# Fitting an antibody to a charged patch on a DUF3253 protein

A surface crowded with glutamate, aspartate and arginine poses a chemical problem. Water already serves those groups well, so a binder must replace the hydrogen bonds it displaces while keeping like charges apart. Our target, a DUF3253 domain-containing protein from Caulobacteraceae, presents such a patch across its helices and loops. Nothing here is measured: every structure and every effect on binding comes from a model.

The target sequence: MAVDMEAVILEVVSALPPGKSASSEEVARAADPENWRRLTGHVRGAAKGLARQGRIVILRHGKPADPETFKGVYRLRLPDAG

The starting antibody Fv: VH: QVQLVQSGAEVKKPGSSVKVSCKASGYNFSSYGNSWVRQAPGQGLEYLGYILVLMDSTNYNEKFKGRVTITADKSTSTAYMELSSLRSEDTAVYYCARYSYDVLTGSVVFVWGQGTMVTVSS VL: DVVMTQSPLSLPVTLGQPASISCRSSQSLVDSDGDNNLNWFQQRPGQSPRRLIYKASDRDSGVPDRFSGSGSGTDFTLKISRVEAEDVGVYYCMQTVEGPFTFGQGTKLEIK

Predicted complex (target, then binder):
Amino acid sequence: MAVDMEAVILEVVSALPPGKSASSEEVARAADPENWRRLTGHVRGAAKGLARQGRIVILRHGKPADPETFKGVYRLRLPDAG
Amino acid sequence: QVQLVQSGAEVKKPGSSVKVSCKASGYNFSSYGNSWVRQAPGQGLEYLGYILVLMDSTNYNEKFKGRVTITADKSTSTAYMELSSLRSEDTAVYYCARYSYDVLTGSVVFVWGQGTMVTVSS
Amino acid sequence: DVVMTQSPLSLPVTLGQPASISCRSSQSLVDSDGDNNLNWFQQRPGQSPRRLIYKASDRDSGVPDRFSGSGSGTDFTLKISRVEAEDVGVYYCMQTVEGPFTFGQGTKLEIK
């Protein structure tokens, strides 16, 4: 049975206070706190899908990043204005 | 509210097995891990293993490999820990715990069962 | 596995005086967000463990402010500014940076 990572991302970012973001590590740990390291690729893939749909924003250095081309460390949050 | 209620105390003979139950309520049992820790009298806490119910995935402390089995029954929201080939040094209080990562605090949150005393004696 | 080492293992303290417990980990407990994944638990006789401190220094809800945590990386300290009779019990540090989560040996605090 596979973890529904899109659902985990949405649950995590929806729980955040305004102006806050979650790291990909935090999302992975929310899904599986003991074996989260194996999930980092799943988080990235799910985040790209959600960002393409406009349901979340991928952030690098505090700014929105292109879901198709971004590299490196990133954070996730809901889009502005809901 | 989140609760874990464990089965009652047991007295066992060396060489036998014990199976401790842990009934969960107040949360979606299938979505969280169920972990098992023990504490021998006057000793520290010792990790046994866990089950992640959603993935039917287990992980066991190497020290107990071959003797510990952790299972779950989704229909009754109950996890089980079985320890076989019991020895006197297995005398301990056995705890189940649910733990989850809480992004708001950035920490792992634990809910503990009340503990089950298992005494192994001749 | 991450090894957690506490000292002292036995800590007799005069009522009203400060107490200090040290915890060292075999590897850094700092995560990618810069947070220390070090927890302190109190276990009173006959009870399940109760979390006092998370992220090395943040007090859990309902924990008196005489308890404080400090340290980073691999070296951590729990302090009780004024020991009260209700503080008797065993104190554990615990890492949650990666599985399996591991505990220190425990420090038994007693009133002398």
């Amino acid at each position: 049975m596979a973890v529904d990572m899109e659902a985990v991302i949405l649950e995590v970012v929806s729980a955040l206070p305004p102006g806050k973001s979650a790291s990909s590590e935090e999302v992975a740990r929310a899904a599986d706190p003991e074996n989260w390291r194996r999930l980092t690729g799943h988080v990235r893939g799910a985040a790209k899908g959600l960002a393409r749909q406009g349901r979340i924003v991928i952030l690098r250095h505090g700014k929105p990043a292109d879901p198709e081309t971004f590299k490196g460390v990133y954070r996730l949050r809901l889009p502005d204005a809901g | 509210q989140v609760q874990l209620v464990q089965s009652g105390a047991e007295v066992k003979k060396p060489g036998s097995s014990v199976k401790v139950s842990c009934k969960a309520s107040g949360y979606n049992f299938s979505s969280y891990g169920n972990s098992w820790v023990r504490q021998a009298p006057g000793q520290g806490l010792e990790y046994l293993g866990y089950i992640l119910v959603l993935m039917d995935s287990t992980n066991y402390n190497e020290k107990f490999k071959g003797r510990v089995t952790i299972t779950a029954d989704k229909s009754t929201s109950t996890a089980y820990m079985e320890l076989s080939s019991l020895r006197s040094e297995d005398t301990a209080v056995y705890y189940c715990a649910r733990y989850s990562y809480d992004v708001l605090t950035g920490s792992v949150v634990f809910v503990w069962g009340q503990g089950t005393m298992v005494t192994v004696s001749s | 596995d991450v090894v957690m080492t506490q000292s002292p293992l036995s800590l007799p303290v005069t009522l009203g005086q400060p107490a200090s417990i040290s915890c060292r980990s075999s590897q850094s407990l700092v995560d990618s967000d810069g947070d220390n994944n070090l927890n302190w638990f109190q276990q009173r006789p006959g009870q399940s463990p109760r979390r006092l401190i998370y992220k090395a220094s943040d007090r859990d809800s309902g924990v008196p402010d005489r308890f404080s945590g400090s340290g980073s990386g691999t070296d951590f300290t729990l302090k009780i500014s004024r020991v009260e009779a209700e503080d008797v019990g065993v104190y554990y540090c615990m890492q949650t940076v990666e599985g399996p989560f591991t505990f220190g040996q425990g420090t038994k605090l007693e009133i002398k």

Binder residues are marked VH or VL, unmarked residues belong to the target, and numbering runs sequentially along each chain. Each candidate is made from, and compared with, the best design so far, called the reference.

## CDR-L3 and the Glu34 loop

VL Gly99 makes a backbone-to-backbone hydrogen bond with Glu34. Does binding rise after VL Gly99His?

Prediction: No, it falls sharply. The model cannot place this candidate reliably. Such a close backbone approach may need glycine's small size or flexibility.

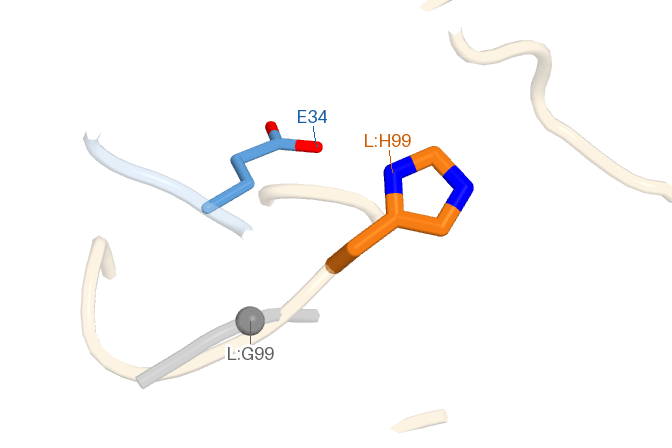
VL Gly99His beside Glu34, with the old side chain gray, the new one orange and the target blue. Throughout, dashed lines are the polar contacts of just the one model drawn; the discussion ignores those that don't recur across predictions.

## CDR-H3 and CDR-L1 around Glu26

VH Tyr101 rests against Glu26 and Arg29. What is the likely effect of VH Tyr101Glu?

Prediction: Likely a large loss in binding. No dependable structure emerges, but replacing a broad ring with a carboxylate plausibly costs packing and repels Glu26.

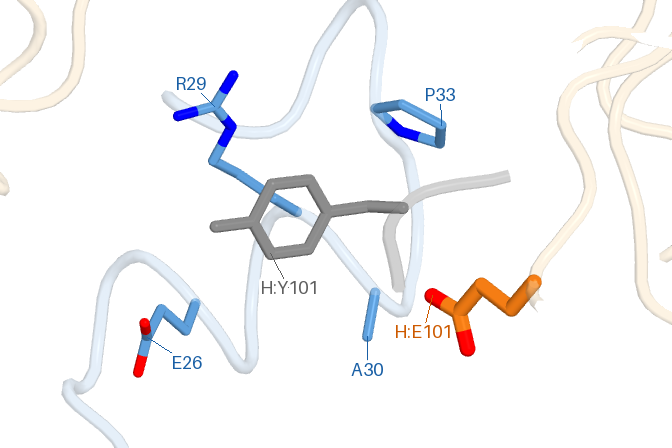
VH Tyr101Glu, overlaid on the reference pose, with Glu26, Arg29, Ala30 and Pro33.

The next candidate changes that same tyrosine along with VL Asp33, which sits near the like-charged Glu26. Is VH Tyr101Asp with VL Asp33Leu a gain or a loss?

Prediction: Seemingly a heavy loss. Again the binding geometry is uncertain. The mutations cannot be separated, though both candidates with an acid at VH 101 fare badly.

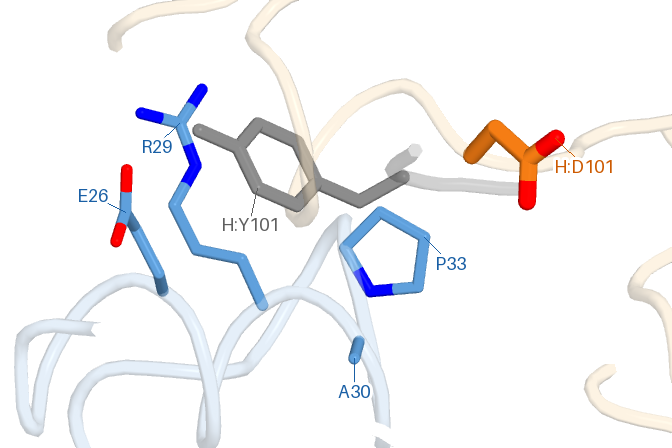
VH Tyr101Asp, overlaid on the reference pose, with Glu26, Arg29, Ala30 and Pro33.

## CDR-H2 around Asp32

VH Leu52 lies against Asp32. If built, would VH Leu52Lys beat the reference?

Prediction: Most likely yes, by a wide margin, and it becomes the reference. The lysine touches Ala31 and hydrogen-bonds to the backbones of Ala30 and Ala31. Nearby, VH Met55 gains contact with Asp32 and Leu39, and VH Ser57 bonds to Asp32. A donor probably suits this helix end, where backbone carbonyls tend to be exposed.

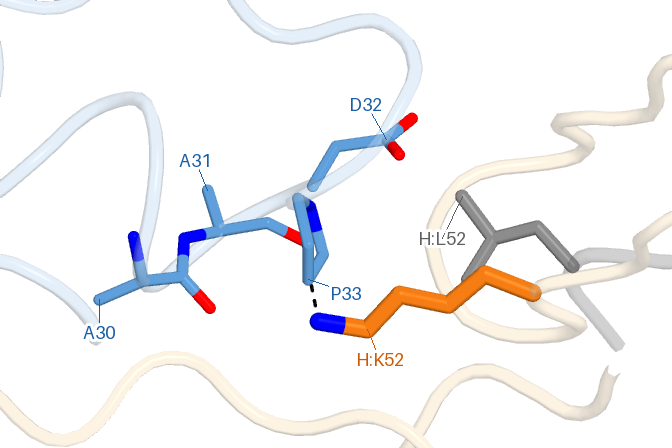
VH Leu52Lys with Ala30, Ala31, Asp32 and Pro33.

VH Met55 nestles among Val3, Ala31, Asp32 and Leu39. Is VH Met55Thr deleterious to binding?

Prediction: Yes, it is deleterious. Threonine touches and hydrogen-bonds to Asp32 and makes a backbone hydrogen bond with Arg38, but loses the other neighbours. The new bonds apparently cannot replace methionine's long hydrophobic reach.

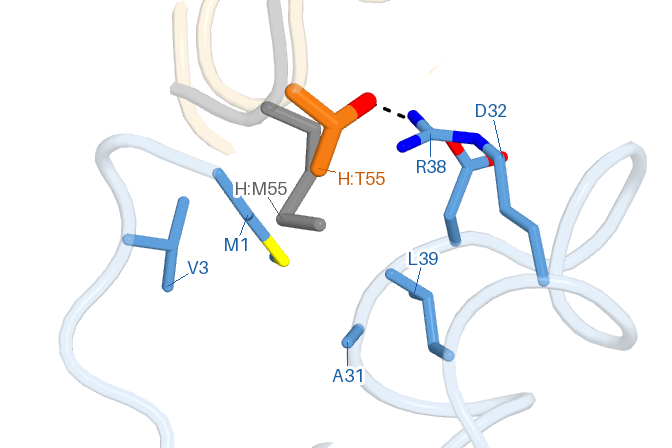
VH Met55Thr with Met1, Val3, Ala31, Asp32, Arg38 and Leu39.

VH Ser57 hydrogen-bonds to Asp32 and Asn35. Would VH Ser57Thr make the binder better?

Prediction: Probably not; it looks worse. Threonine loses those bonds and only grazes Arg38. Its extra methyl may keep the hydroxyl from lining up.

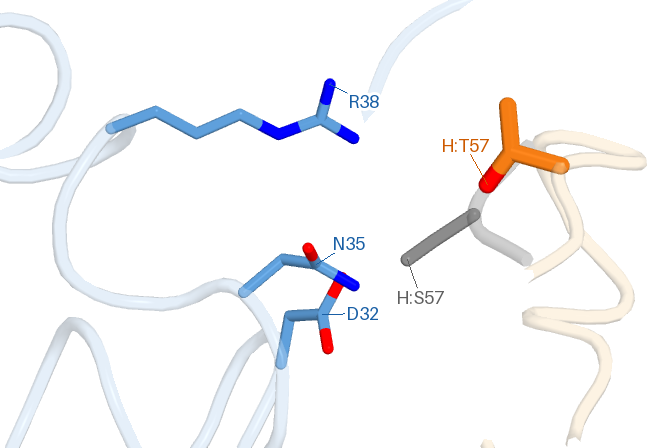
VH Ser57Thr with Asp32, Asn35 and Arg38.

VH Lys52 bonds to the Ala30 and Ala31 backbones. Does binding rise after VH Lys52Asn?

Prediction: No, it stays about flat, so the reference keeps lysine. Asparagine retains the Ala31 backbone bond and leans on Asp32, while VH Met55 loses Val3. This suggests that hydrogen bonding matters more here than positive charge.

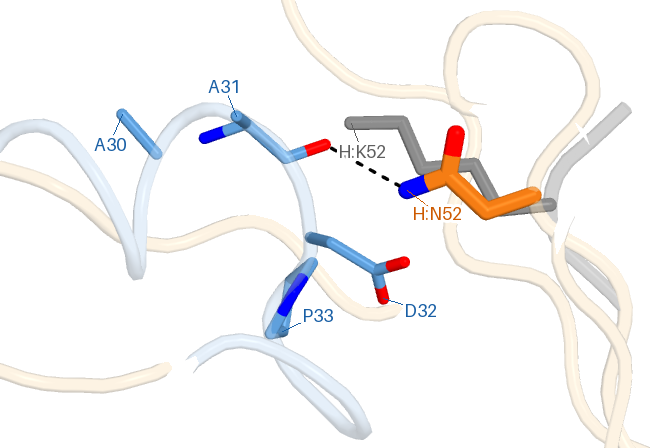
VH Lys52Asn with Ala30, Ala31, Asp32 and Pro33.

## The polar contacts from Glu25 to Asn35

In CDR-L3, VL Thr96 hydrogen-bonds to Arg29 through its backbone. What is the likely effect of VL Thr96Gln?

Prediction: Likely no real change, and threonine stays. The backbone bond survives, which may explain the tolerance, although VL Asp31 loses its salt bridge to Arg29.

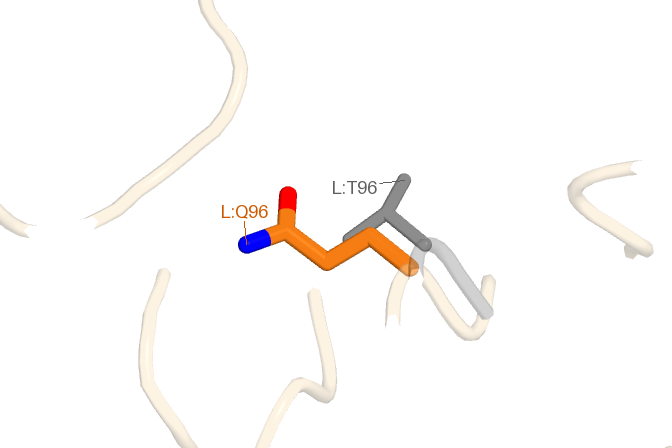
VL Thr96Gln, with no target residue close enough to draw.

In CDR-H2, VH Thr58 only brushes Asn35. Is VH Thr58Arg a gain or a loss?

Prediction: Seemingly a gain, and it joins the reference. The residue now hydrogen-bonds to Asn35 through its backbone. No salt bridge appears, so the contacts do not explain why arginine in particular helps.

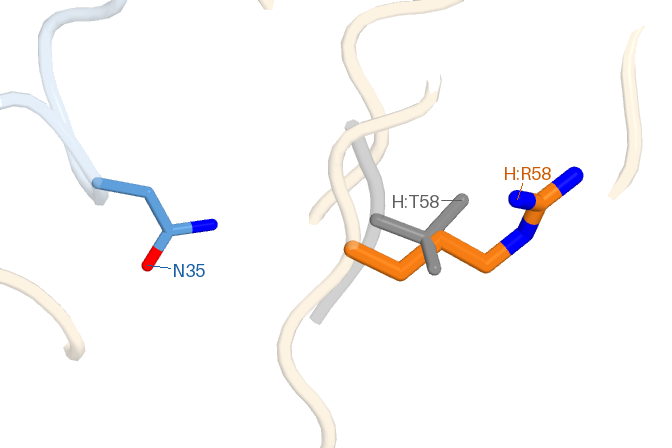
VH Thr58Arg with Asn35.

In CDR-L1, VL Ser32 bonds to Glu25 through both backbone and side chain. If built, would VL Ser32Thr beat the reference?

Prediction: Probably not; they would be about even, so serine stays. Threonine keeps the side-chain bond and trades the backbone bond for packing against Glu25, perhaps an equal exchange.

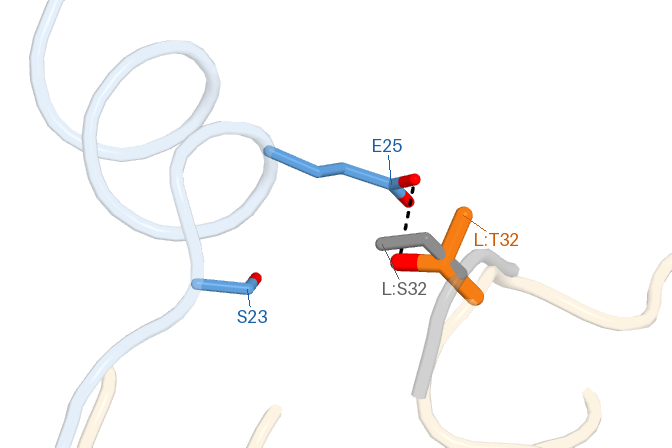
VL Ser32Thr with Ser23 and Glu25.

Back in CDR-H2, VH Asn59 hydrogen-bonds to Glu34 and Asn35. Is VH Asn59Thr deleterious?

Prediction: Yes, binding weakens. Threonine holds Asn35 but loses Glu34, probably because it lacks the amide's reach.

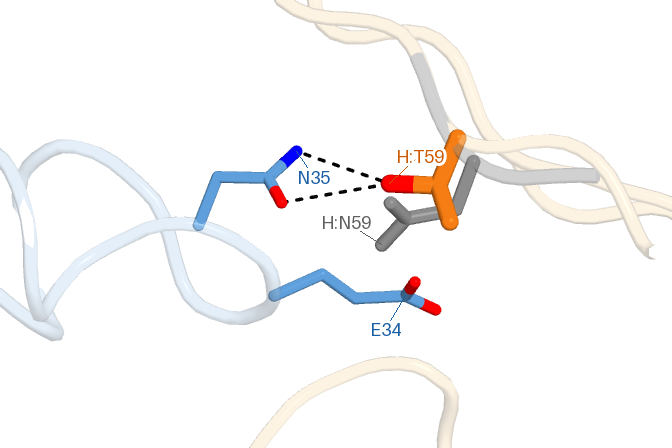
VH Asn59Thr with Glu34 and Asn35.

VL Asp33 sits near Glu26 and forms a salt bridge with Arg75, while VL Asn37 hydrogen-bonds to Arg29. Would VL Asp33Asn with VL Asn37Trp make the binder better?

Prediction: Probably not; it looks worse. The new asparagine bonds to Ser23, and the tryptophan lies against Arg29. Among other shifts, the Arg75 salt bridge disappears, as does the one between VL Asp31 and Arg29. Those losses may outweigh the relief of repulsion, but neither mutation can be blamed alone.

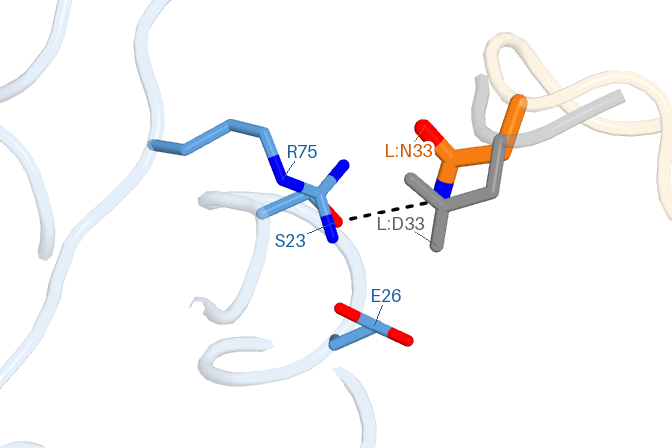
VL Asp33Asn with Ser23, Glu26 and Arg75.

## The VH loops, Pro33 and the target's N-terminus

VH Lys52 now touches Ala31 and bonds to its backbone, while VH Tyr99 in CDR-H3 presses against Glu34. Does binding rise after VH Lys52Asn with VH Tyr99Val?

Prediction: Yes, it rises, and both mutations enter the reference. Asparagine keeps the Ala31 bond and meets Asp32, and valine settles against Pro33. Elsewhere, VH Leu54 gains contact with Asp4, while VL Asp33 loses its Arg75 salt bridge. Since VH Lys52Asn alone is neutral in an earlier reference, valine's nonpolar fit to proline is the likelier cause, though the two may cooperate.

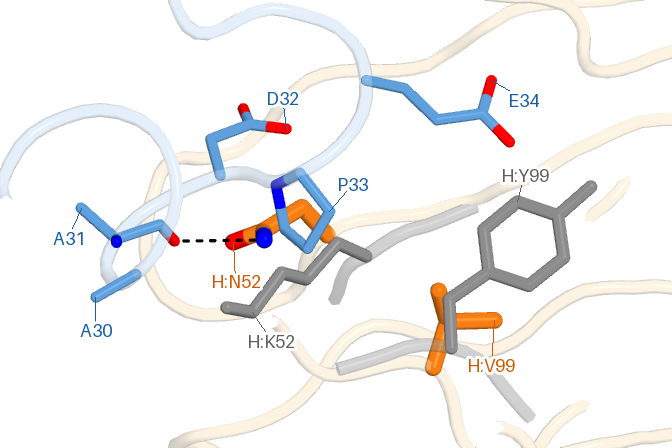
VH Lys52Asn and VH Tyr99Val with Ala30, Ala31, Asp32, Pro33 and Glu34.

VH Ser57 still bonds to Asp32 and Asn35, and now also fits snugly against the latter. What is the likely effect of VH Ser57Val?

Prediction: Likely a loss in binding. Valine merely skims Asp32, Asn35 and Arg38, and VH Arg58 loses its Asn35 bond, although CDR-L3 gains contacts. With threonine also falling short, this spot seems to need a hydroxyl on a small, unbranched side chain.

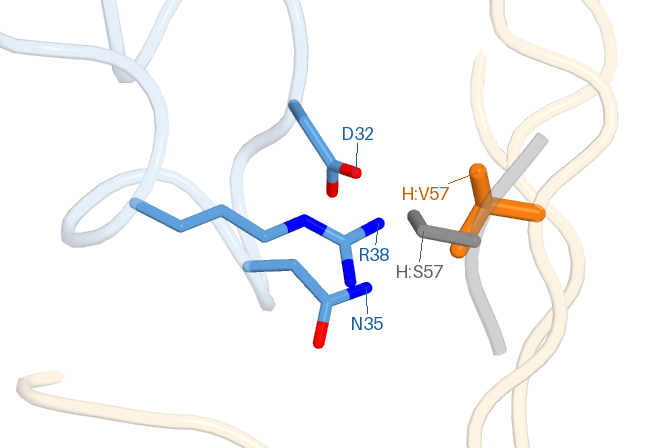
VH Ser57Val with Asp32, Asn35 and Arg38.

VH Leu54 rests against Asp4. If built, would VH Leu54Ile beat the reference?

Prediction: Probably not; they would be roughly level, and leucine stays. Isoleucine touches Val3 instead, and VH Met55 regains Val3 too. One modest contact seems to substitute for another.

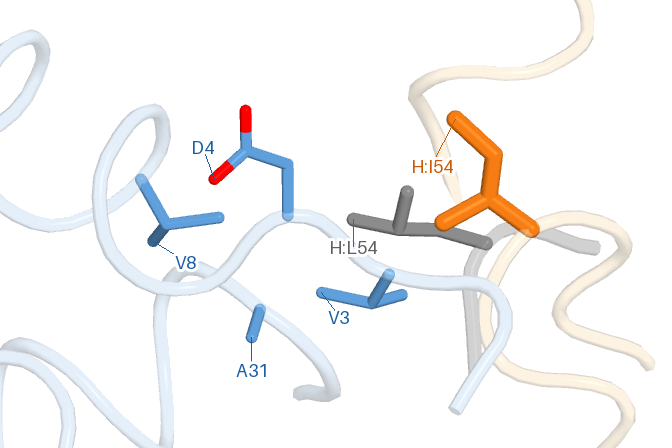
VH Leu54Ile with Val3, Asp4, Val8 and Ala31.

## The whole interface

The best design carries VH Leu52Asn, VH Thr58Arg and VH Tyr99Val relative to the start. It is predicted to bind far better, and its interface is modelled with confidence.

Its sequence: VH: QVQLVQSGAEVKKPGSSVKVSCKASGYNFSSYGNSWVRQAPGQGLEYLGYINVLMDSRNYNEKFKGRVTITADKSTSTAYMELSSLRSEDTAVYYCARVSYDVLTGSVVFVWGQGTMVTVSS VL: DVVMTQSPLSLPVTLGQPASISCRSSQSLVDSDGDNNLNWFQQRPGQSPRRLIYKASDRDSGVPDRFSGSGSGTDFTLKISRVEAEDVGVYYCMQTVEGPFTFGQGTKLEIK

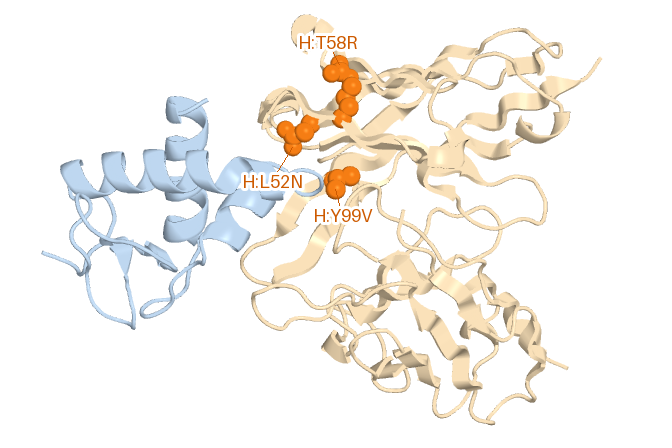
The final complex, with the target pale blue, the binder pale orange and side chains that differ from the start as orange spheres.

Along Ala31 to Asn35, the predictions favor precisely placed polar groups: a donor such as asparagine or lysine at VH 52, serine at VH 57 and asparagine at VH 59. Arginine is preferred over threonine at VH 58, although its contact runs through the backbone.

Around those bonds, they favor packing from a long hydrophobic methionine at VH 55, tyrosine at VH 101 and, alongside VH Asn52, a compact valine at VH 99. VH Tyr47, VH Tyr50 and VL Phe101 also surround Glu34, while VH Val103 and VH Leu104 cover Val12 and Pro17, but no candidate tests them. The substitutions tried at VH 54, VL 32 and VL 96 make little difference.

The predictions argue against acids at VH 101, histidine in place of VL Gly99, branching at VH 57, threonine at VH 55 or VH 59, and the pairing of VL Asp33Asn with VL Asn37Trp. For all its charge, this site appears to favor side chains with the right reach and shape to meet its backbone and polar groups.